# A nanobody against a phage P1-related protein

A phenylalanine on one of the target's helices marked this site, with a loop bearing a leucine and a proline nearby. The target was a phage P1-related protein from Bacillota, possibly a single domain of it, and the binder was a nanobody. All structures and outcomes described here came from computation, and none from experiment.

Target: MCKCPKLEKIVELNDYNGNFEKYNDYLYEIFLRDLYNNKLYYNNKSIALRRYPEFNGKQDAFYHLTCKFFENNSDERLPDLRRCERLHWIKPGIETNHIAECGKKCFFIYEKNIRGKNKVHMLNVEDRYLIVLEERKDYYLLSTAFYIDNDKTLERKMKDYNRYVNS

Starting nanobody: QVQLVESGGRLVQTGGSLRLSCAASGDTFSIAFVGWFRQAPGKEREFVAAIFLIDGYTYYADSVAGRFTISRDNAKNTVALQMNSLKPEDTAIYYCAAILAKHFYKGDYYWGQGTQVTVSS

Predicted starting complex, target first:
């Protein structure tokens, strides 16, 4: 199994010499460029991002894509470096016709109903990356995107995929 | 509001090992990140290693990866830097730095006073 060529090298805090302010500026530019100002599409529906509540003038979705869990009324936002390092993977992960352009099925795509909401899961096994969209009537909501650091979790996601394709 | 005190810096021979410690006091509950930086004479301060306290994720500069290990002791409110296979180019003043969770995106660091590490040939 070879890596997806569209998932380029991760961009680390070390690339910014440990400077979190500069790294955060980079992350926000990627968020605006790839996700917020230039809409993505899946199944001919747009992918929306949650704007409110804002924090420090930035959209709620930015923090959910770059931070660990936080309460909306808190002034604490702790980065999830694994999410931050891979933020630039979301756009090419979703928008590329991987079979045609990468020569292989880079993402295993399956749907699962969670608490009455249909969730589209886009799983890259080799790079352990998961993108989750929540289906709405006329659009998708980008729910989360993260690195899977636990082998049991990755195995469970693959079992979910196998169940989906065999059902 | 947060005070950081480094200790453990001394003279060691090339190939030797040294353990630095950073003790935090004051309002330590909101510290999100602790890092080690170093500055050699005539050079800019550079990043060495960091640990995120909520999940223990560690991060290293390329120049020290595989040789240095950052760790923490929650019971003692300390963060340590184990330095192995030391080289003369590791000679520097080593600083501990911390960022509070609510100051994180402003990049405001609390700094210790520094501890001298000298690696002789």
């Amino acid at each position: 199994m070879c890596k997806c060529p569209k998932l380029e090298k991760i961009v680390e805090l070390n690339d910014y010499n440990g400077n979190f302010e500069k790294y955060n500026d980079y992350l926000y530019e990627i968020f605006l460029r790839d996700l917020y100002n230039n809409k993505l599409y899946y199944n001919n529906k747009s992918i929306a991002l949650r704007r409110y509540p804002e924090f420090n003038g930035k959209q709620d979705a930015f923090y959910h894509l770059t931070c660990k869990f936080f309460e909306n009324n808190s002034d604490e936002r702790l980065p999830d470096l694994r999410r931050c390092e891979r933020l630039h993977w979301i756009k090419p992960g979703i928008e590329t016709n991987h079979i045609a352009e990468c020569g292989k099925k880079c993402f295993f795509i399956y749907e699962k109903n969670i608490r009455g909401k249909n969730k589209v899961h886009m799983l890259n096994v080799e790079d352990r990356y998961l993108i989750v969209l929540e289906e709405r009537k006329d659009y998708y909501l980008l729910s989360t995107a993260f690195y899977i650091d636990n082998d049991k979790t990755l195995e469970r996601k693959m079992k979910d995929y196998n169940r989906y394709v065999n059902s | 509001q947060v005070q950081l005190v480094e200790s453990g810096g001394r003279l060691v021979q090339t190939g030797g090992s040294l353990r630095l410690s950073c003790a935090a006091s004051g309002d330590t509950f909101s510290i999100a990140f602790v890092g080690w930086f170093r500055q050699a004479p005539g050079k800019e301060r550079e990043f060495v290693a960091a640990i995120f306290l909520i999940d223990g994720y560690t991060y290293y500069a390329d120049s020290v990866a595989g040789r240095f290990t950052i760790s923490r002791d929650n019971a003692k409110n300390t963060v340590a830097l184990q330095m192995n296979s030391l080289k003369p180019e590791d000679t520097a003043i080593y600083y501990c730095a911390a960022i509070l969770a609510k100051h994180f995106y402003k990049g405001d660091y609390y700094w210790g006073q520094g501890t001298q590490v000298t690696v002789s040939s």

Numbering runs sequentially along each chain and follows no antibody scheme. In the starting model, the binder's Phe33, Ile99 and Phe104 lay against that phenylalanine, target Phe20. Of the nanobody's binding loops, CDR2 and CDR3 both reached the target's Leu78 and Pro79. Each step made one or more swaps in the current lead, the best design up to that point.

## CDR2 and the aromatics of CDR3

Step 1 made three swaps in the binder: F52L, D55Y and Y109F. The predicted outcome was a decline in binding. Phe52 had rested on target Pro79, Asp55 had formed a salt bridge with target Lys68, and Tyr109 had hydrogen-bonded to the backbone of target Gly18. The variant could not be placed reliably. Losing the charge or the hydroxyl may have mattered, but the effects could not be separated, and the starting design stayed.

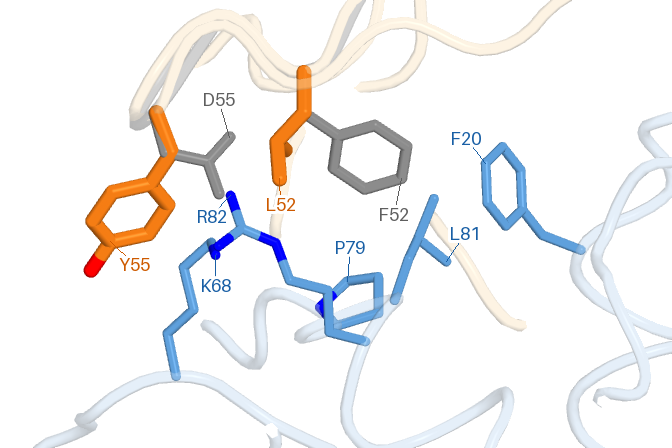
D55Y and F52L laid onto the earlier pose near target Lys68 and Pro79, with old side chains gray, new ones orange and target residues blue. Throughout, dashed lines are the polar contacts of just the one model drawn; the text counts only contacts that most of the models share.

When F52Y was introduced in step 2, predicted binding improved. Phe52 had only packed against target Pro79, whereas Tyr52 hydrogen-bonded to that residue's backbone and lay against target Lys68 and Leu78. Proline has no backbone NH, but its carbonyl accepts hydrogen bonds, so the added hydroxyl probably supplied a donor while the ring kept packing. This design became the current lead.

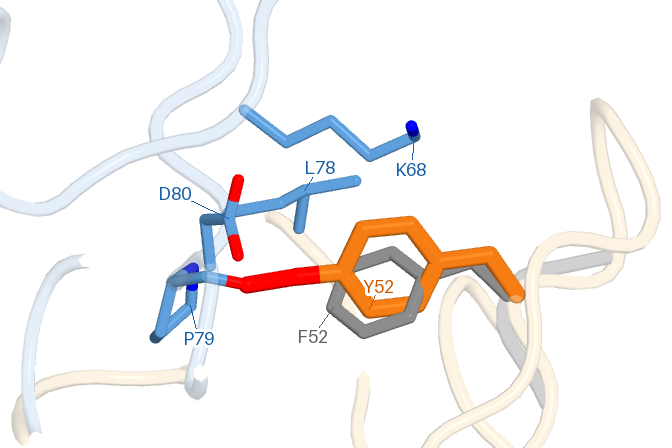
F52Y beside target Lys68, Leu78 and Pro79, with the old binder laid onto the new pose.

Under the Y52F, D55L and Y105L variant of step 3, the modelled interaction was strongly disfavoured. These swaps removed the new hydroxyl, the charge paired with target Lys68, and a CDR3 ring that had spread across target Phe20, Asn24, Tyr63, Arg77 and Pro79. No trustworthy pose emerged to show which loss mattered most, and the variant was dropped.

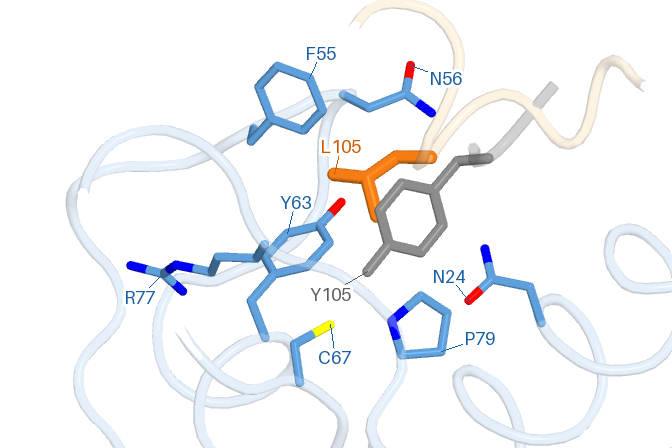
Y105L among target Asn24, Tyr63, Arg77 and Pro79.

## CDR3 and the surface around target Phe20

In step 4, I99D was predicted to be about equivalent to the current lead. Ile99 had no stable contact with the target in this design, and Asp99 found none. Burying a carboxylate against a hydrophobic surface is usually costly, so the tolerance suggested that this position lay outside the tightly packed interface. Ile99 stayed.

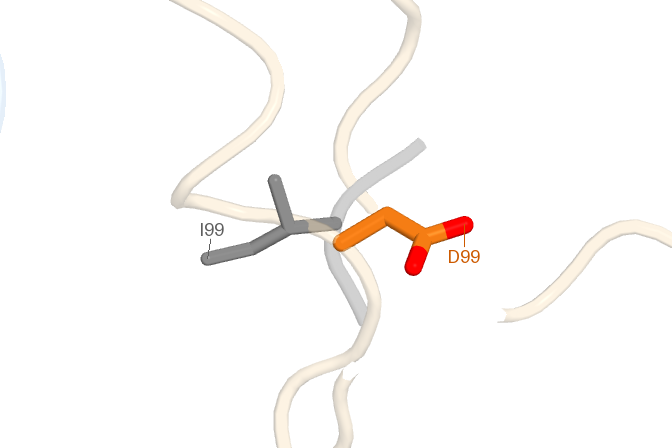
I99D, with no target residue close enough to be drawn.

Step 5 made the swap Y109R, and computed binding declined. Tyr109 had only grazed target Gly18 and Phe20. Arg109 formed a hydrogen bond to the Gly18 backbone, while the binder's Ala101 lost its packing on target Glu76. These small changes did not clearly explain the decline, though they showed that a new hydrogen bond need not bring a predicted gain. Tyr109 was kept.

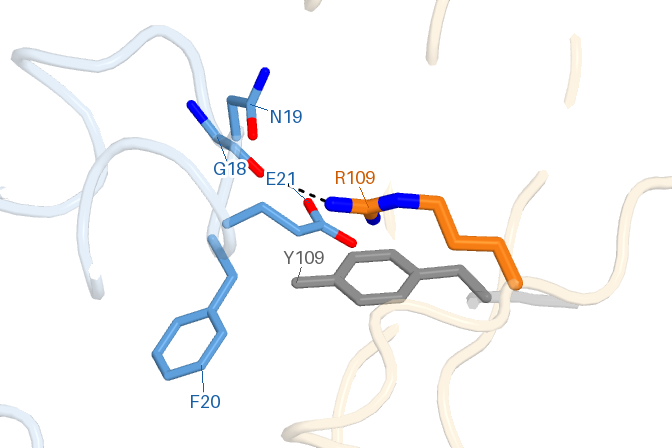
Y109R near target Gly18, Phe20 and Glu21.

When Y105S entered the current lead in step 6, predicted binding weakened. Tyr105 had bridged target Phe20, Asn24 and Tyr63 on the helices and Arg77 and Pro79 on the loop. With serine, the binder's placement became uncertain. Serine offers a hydroxyl but little surface, so the bulk of the ring was probably what this spot needed. The swap was discarded.

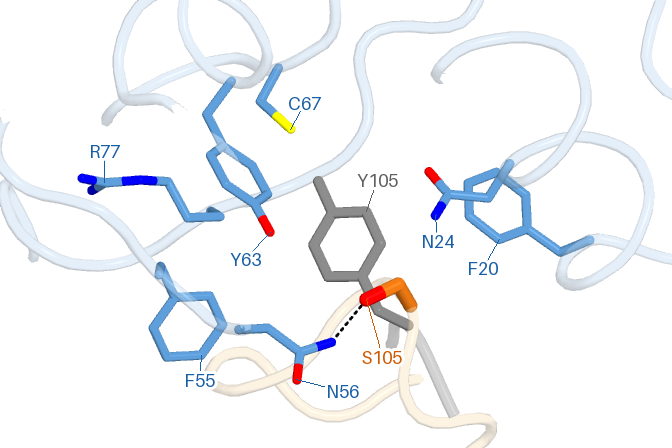
Y105S facing target Phe20, Asn24, Tyr63 and Arg77.

## The target stretch from Glu76 to Arg82

With I54V, Y59D and Y109K in step 7, the predicted interaction was heavily disfavoured. Ile54 and Tyr109 had made only glancing contacts, but Tyr59 had hydrogen-bonded to target Asp80 and packed along Asp80, Leu81 and Arg82. An aspartate there might have been repelled by Asp80, although with several swaps and no dependable pose this remained a guess. None was carried forward.

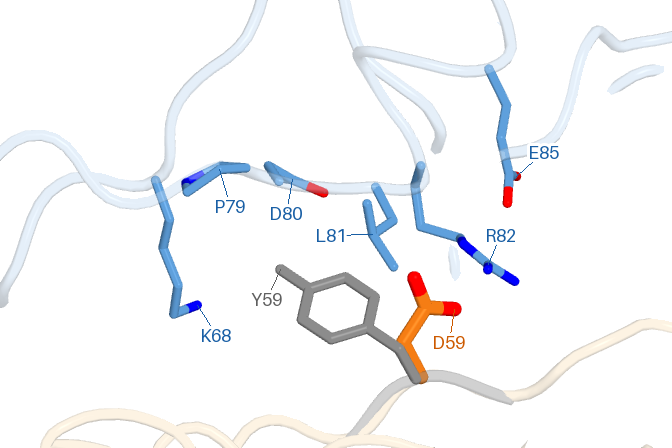
Y59D laid onto the earlier pose near target Asp80, Leu81 and Arg82.

Y52Q, in step 8, was modelled as roughly level with the current lead. Gln52 traded the tyrosine's packing and its bond to target Pro79 for a hydrogen bond to the backbone of target Leu81. The pose shifted: the binder's Phe33 gained target Phe20 and Leu81, Ala101 and Tyr105 lost some packing, and Asp55 came near the like charge of target Asp80. A polar group able to reach this backbone seemed useful with or without a ring. Tyr52 stayed.

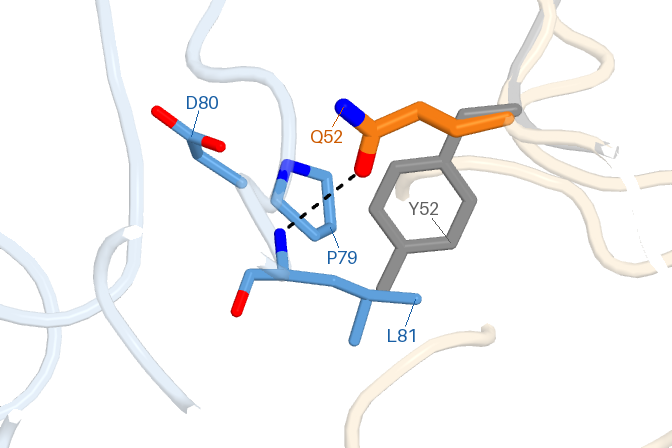
Y52Q beside target Pro79, Asp80 and Leu81, with the old binder laid onto the new pose.

Step 9 combined Y52L, A101F and Y109F. The result was a steep fall in predicted binding, with no credible pose. Leucine could not replace Tyr52's backbone hydrogen bond, and phenylalanine may have crowded the place where Ala101 had met target Glu76 and Leu78. Neither explanation was tested alone, and the current lead stood.

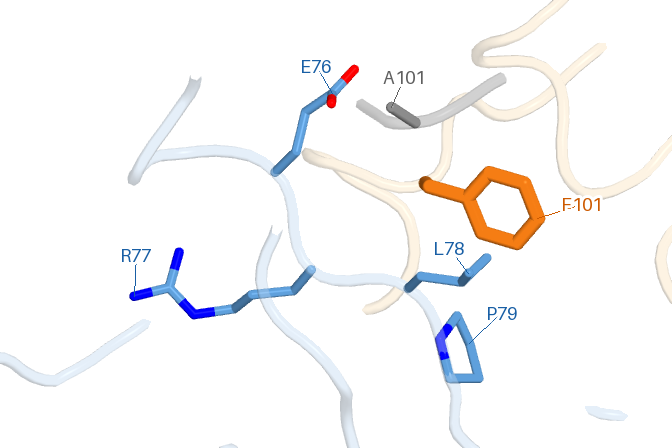
A101F against target Glu76, Arg77, Leu78 and Pro79.

When A101K, K106R and D108Y were introduced in step 10, computed binding improved. Lys101 still packed on target Leu78 and reached out to hydrogen-bond with Asn73, a pairing suited to lysine's long hydrocarbon stem and charged tip. Arg106 only brushed target Glu21 and Asn24, and position 108 had no lasting contact before or after. The binder's Phe33 and Ile99 gained target Phe20, while Tyr105 lost Phe20, Asn24 and Arg77. No single swap could be credited, and all three entered the current lead.

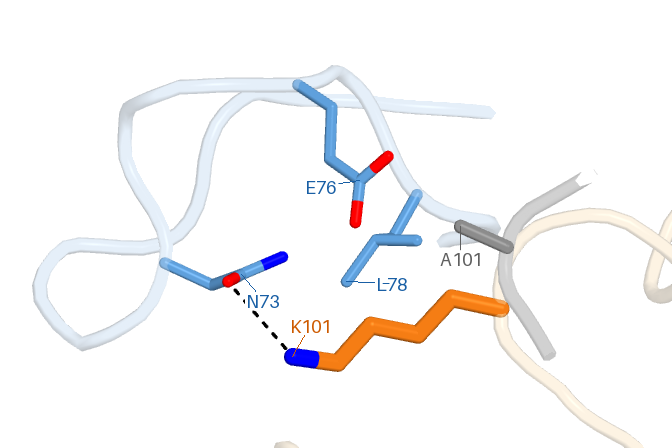
A101K near target Asn73, Glu76 and Leu78.

## Target Phe20 and the Glu12 to Asn14 edge

Under F104I in step 11, the predicted interaction was essentially unaffected. Phe104 had packed on target Phe20, Pro79 and Leu81, with a backbone hydrogen bond to Asn24, and Ile104 kept only Phe20 and Pro79. Its neighbours appeared to compensate: Phe33 picked up target Leu81, and Tyr105 regained Phe20 and Asn24, although Ile99 left Phe20. The swap was not adopted.

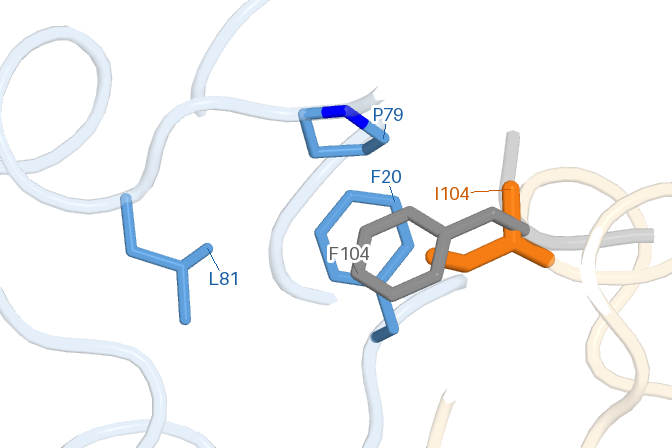
F104I beside target Phe20, Pro79 and Leu81.

In step 12, Y59S was predicted to bind more strongly than the current lead. Tyr59 had packed on target Leu81 and hydrogen-bonded to Arg82. The pose shifted, and Ser59 both touched and hydrogen-bonded to target Asn14. The binder's Tyr57 left Arg82 to pack on Leu13 and bond with Glu12 and the Asn14 backbone, while Ile99 lost target Phe20 and Tyr105 lost Tyr63. The small, neutral side chain probably let CDR2 settle against this edge. Ser59 was carried forward.

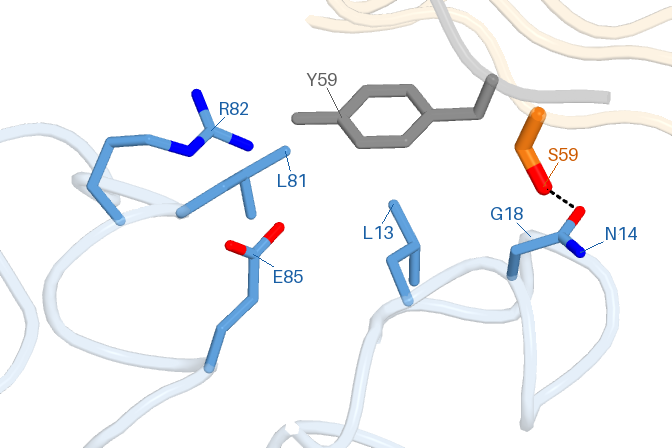
Y59S with target Leu13, Asn14, Leu81 and Arg82.

Step 13 made the swap Y109R again, now in the shifted design. Predicted binding showed no real change. Neither tyrosine nor arginine kept any regular contact with the target, which plausibly explained why the penalty of step 5 did not recur. Tyr109 remained.

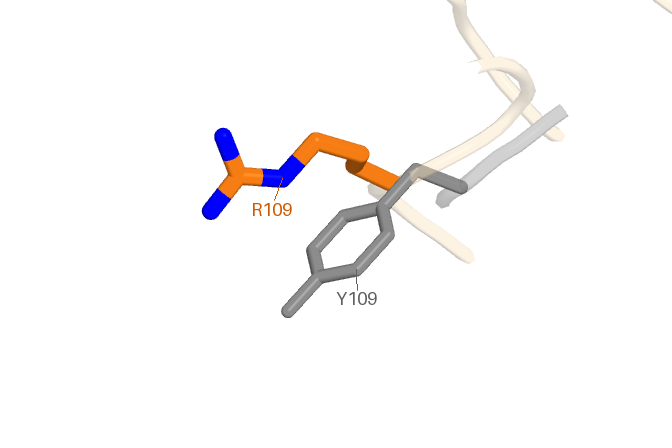
Y109R, with no target residue near enough to be shown.

When F104I was reintroduced in step 14, modelled binding improved. Phe104 had been lying on target Phe20, Tyr63 and Pro79. Ile104 retained Phe20 and Pro79, and the binder's Tyr105 left Asn56 to take up Phe20, Asn24 and Tyr63, although Ser59 lost its hydrogen bond to target Asn14. The smaller residue may have cleared room at Tyr63, which Phe104 had not contacted in step 11. This design became the current lead, showing how much a swap can depend on its background.

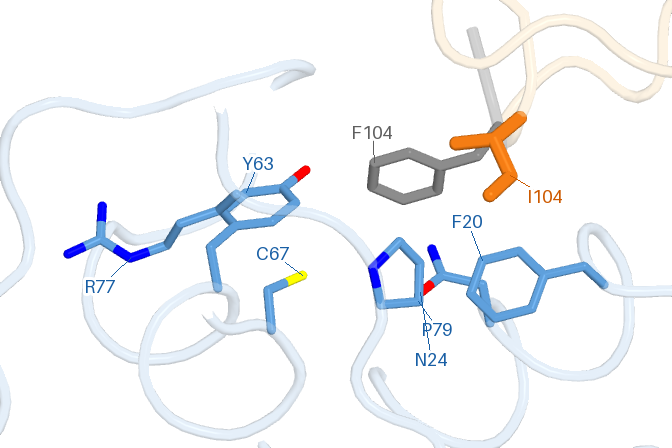
F104I among target Phe20, Asn24, Tyr63 and Pro79.

## The charged rim and the packing on target Phe20

Under the D55Y, K101N and R106L variant of step 15, the computed interaction was sharply disfavoured. Asp55 had by then paired with target Arg82, Lys101 had held Asn73 and Leu78, and Arg106 had skimmed Glu21. The model could not settle on a placement. Losing the salt bridge or the lysine's reach was a plausible cause, but neither was isolated. All three swaps were dropped.

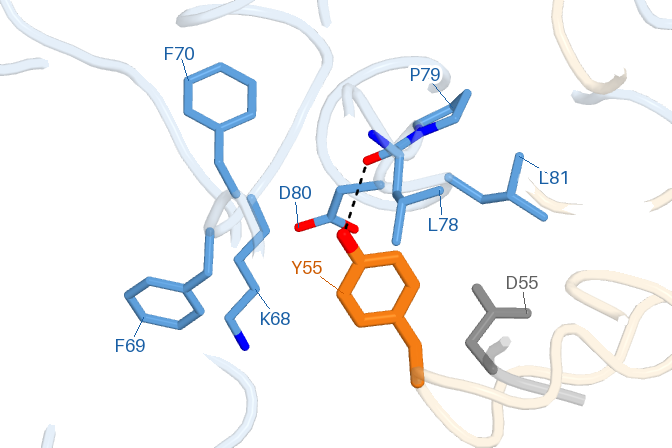
D55Y near target Lys68, Phe70, Pro79 and Asp80.

F33T, in step 16, came out about equal to the current lead in predicted binding. The CDR1 residue Phe33 had packed on target Leu13 and Phe20, whereas Thr33 scarcely reached Phe20. The binder's Tyr52 gained Phe20, perhaps covering the loss, and Tyr105 exchanged target Phe55 for Pro79. Phe33 was retained.

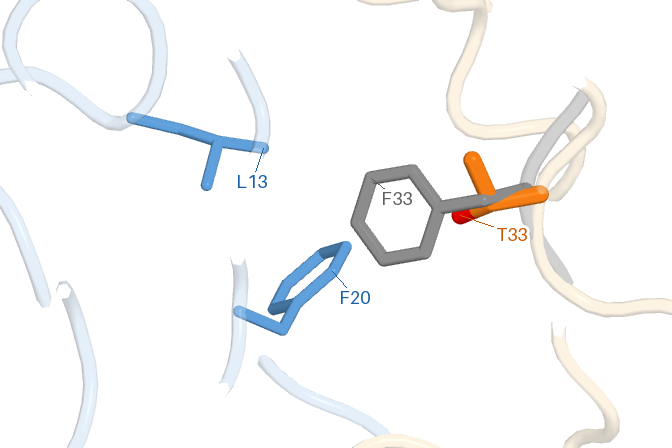
F33T facing target Leu13 and Phe20.

Step 17 made the swap R106K, and the predicted outcome was no appreciable change. Both side chains were positive and only grazed target Glu21, so they appeared interchangeable here. Arg106 stayed.

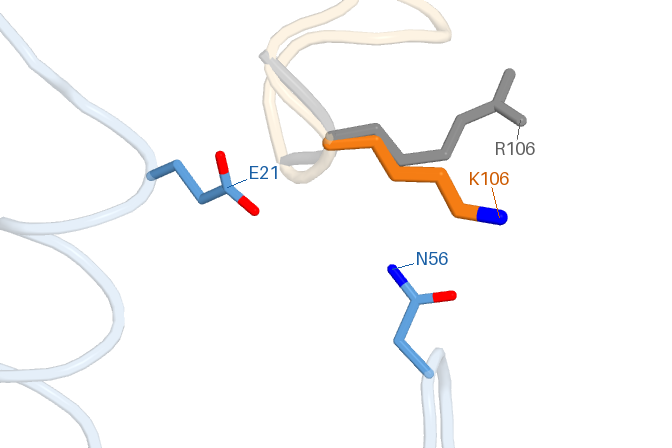
R106K near target Glu21 and Asn56.

When I104V was introduced in step 18, predicted binding held steady. Ile104 had packed on target Phe20 and Pro79, while valine, one carbon smaller, made only light contact with Phe20 and Glu21. The contacts did not explain why that loss cost so little. Ile104 was kept.

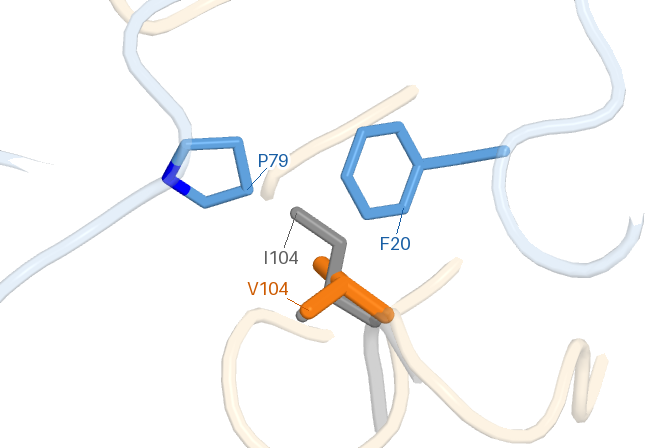
I104V beside target Phe20 and Pro79.

## The interface as a whole

The best design overall came from step 14 and carried F52Y, Y59S, A101K, F104I, K106R and D108Y. Its interface was modelled with confidence, and its predicted binding was far better than that of the start.

Final nanobody: QVQLVESGGRLVQTGGSLRLSCAASGDTFSIAFVGWFRQAPGKEREFVAAIYLIDGYTSYADSVAGRFTISRDNAKNTVALQMNSLKPEDTAIYYCAAILKKHIYRGYYYWGQGTQVTVSS

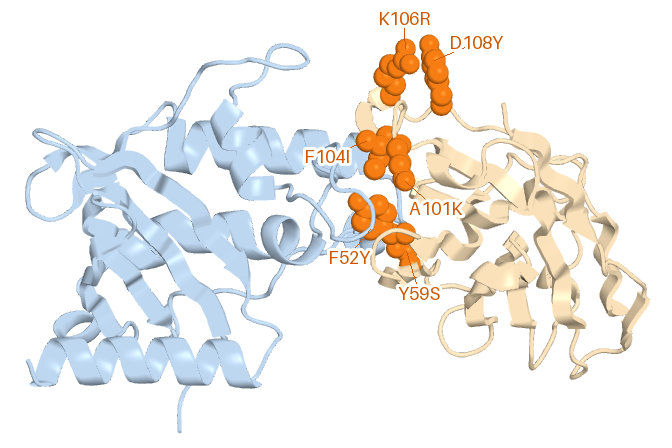
The final complex, with the target pale blue, the binder pale orange and side chains that differ from the start as orange spheres.

The predictions favoured hydrophobic cover for target Phe20 and Pro79. That meant a large ring at binder position 105, reaching target Phe20, Asn24, Phe55 and Tyr63, beside a smaller aliphatic residue at 104 once Ser59 was present. Position 52 did best with a hydrogen-bond donor, tyrosine or glutamine, for the target backbone around Pro79 and Leu81. A small, neutral serine at 59 was favoured, with Tyr57 lying along target Glu12 to Asn14.

The favoured design also held Asp55 against target Arg82 and Lys101 against Asn73 and Leu78, though neither was tested alone. Its Ile54 packed on target Phe70 and Leu78, and its framework met Asn14, Asn17 and Gly18. Positions 33, 99 and 106 tolerated the single swaps tried. The predictions argued against shrinking Tyr105, against arginine at 109 when it lay near target Gly18, and against combinations that stripped the donor from 52 or the charge from 55.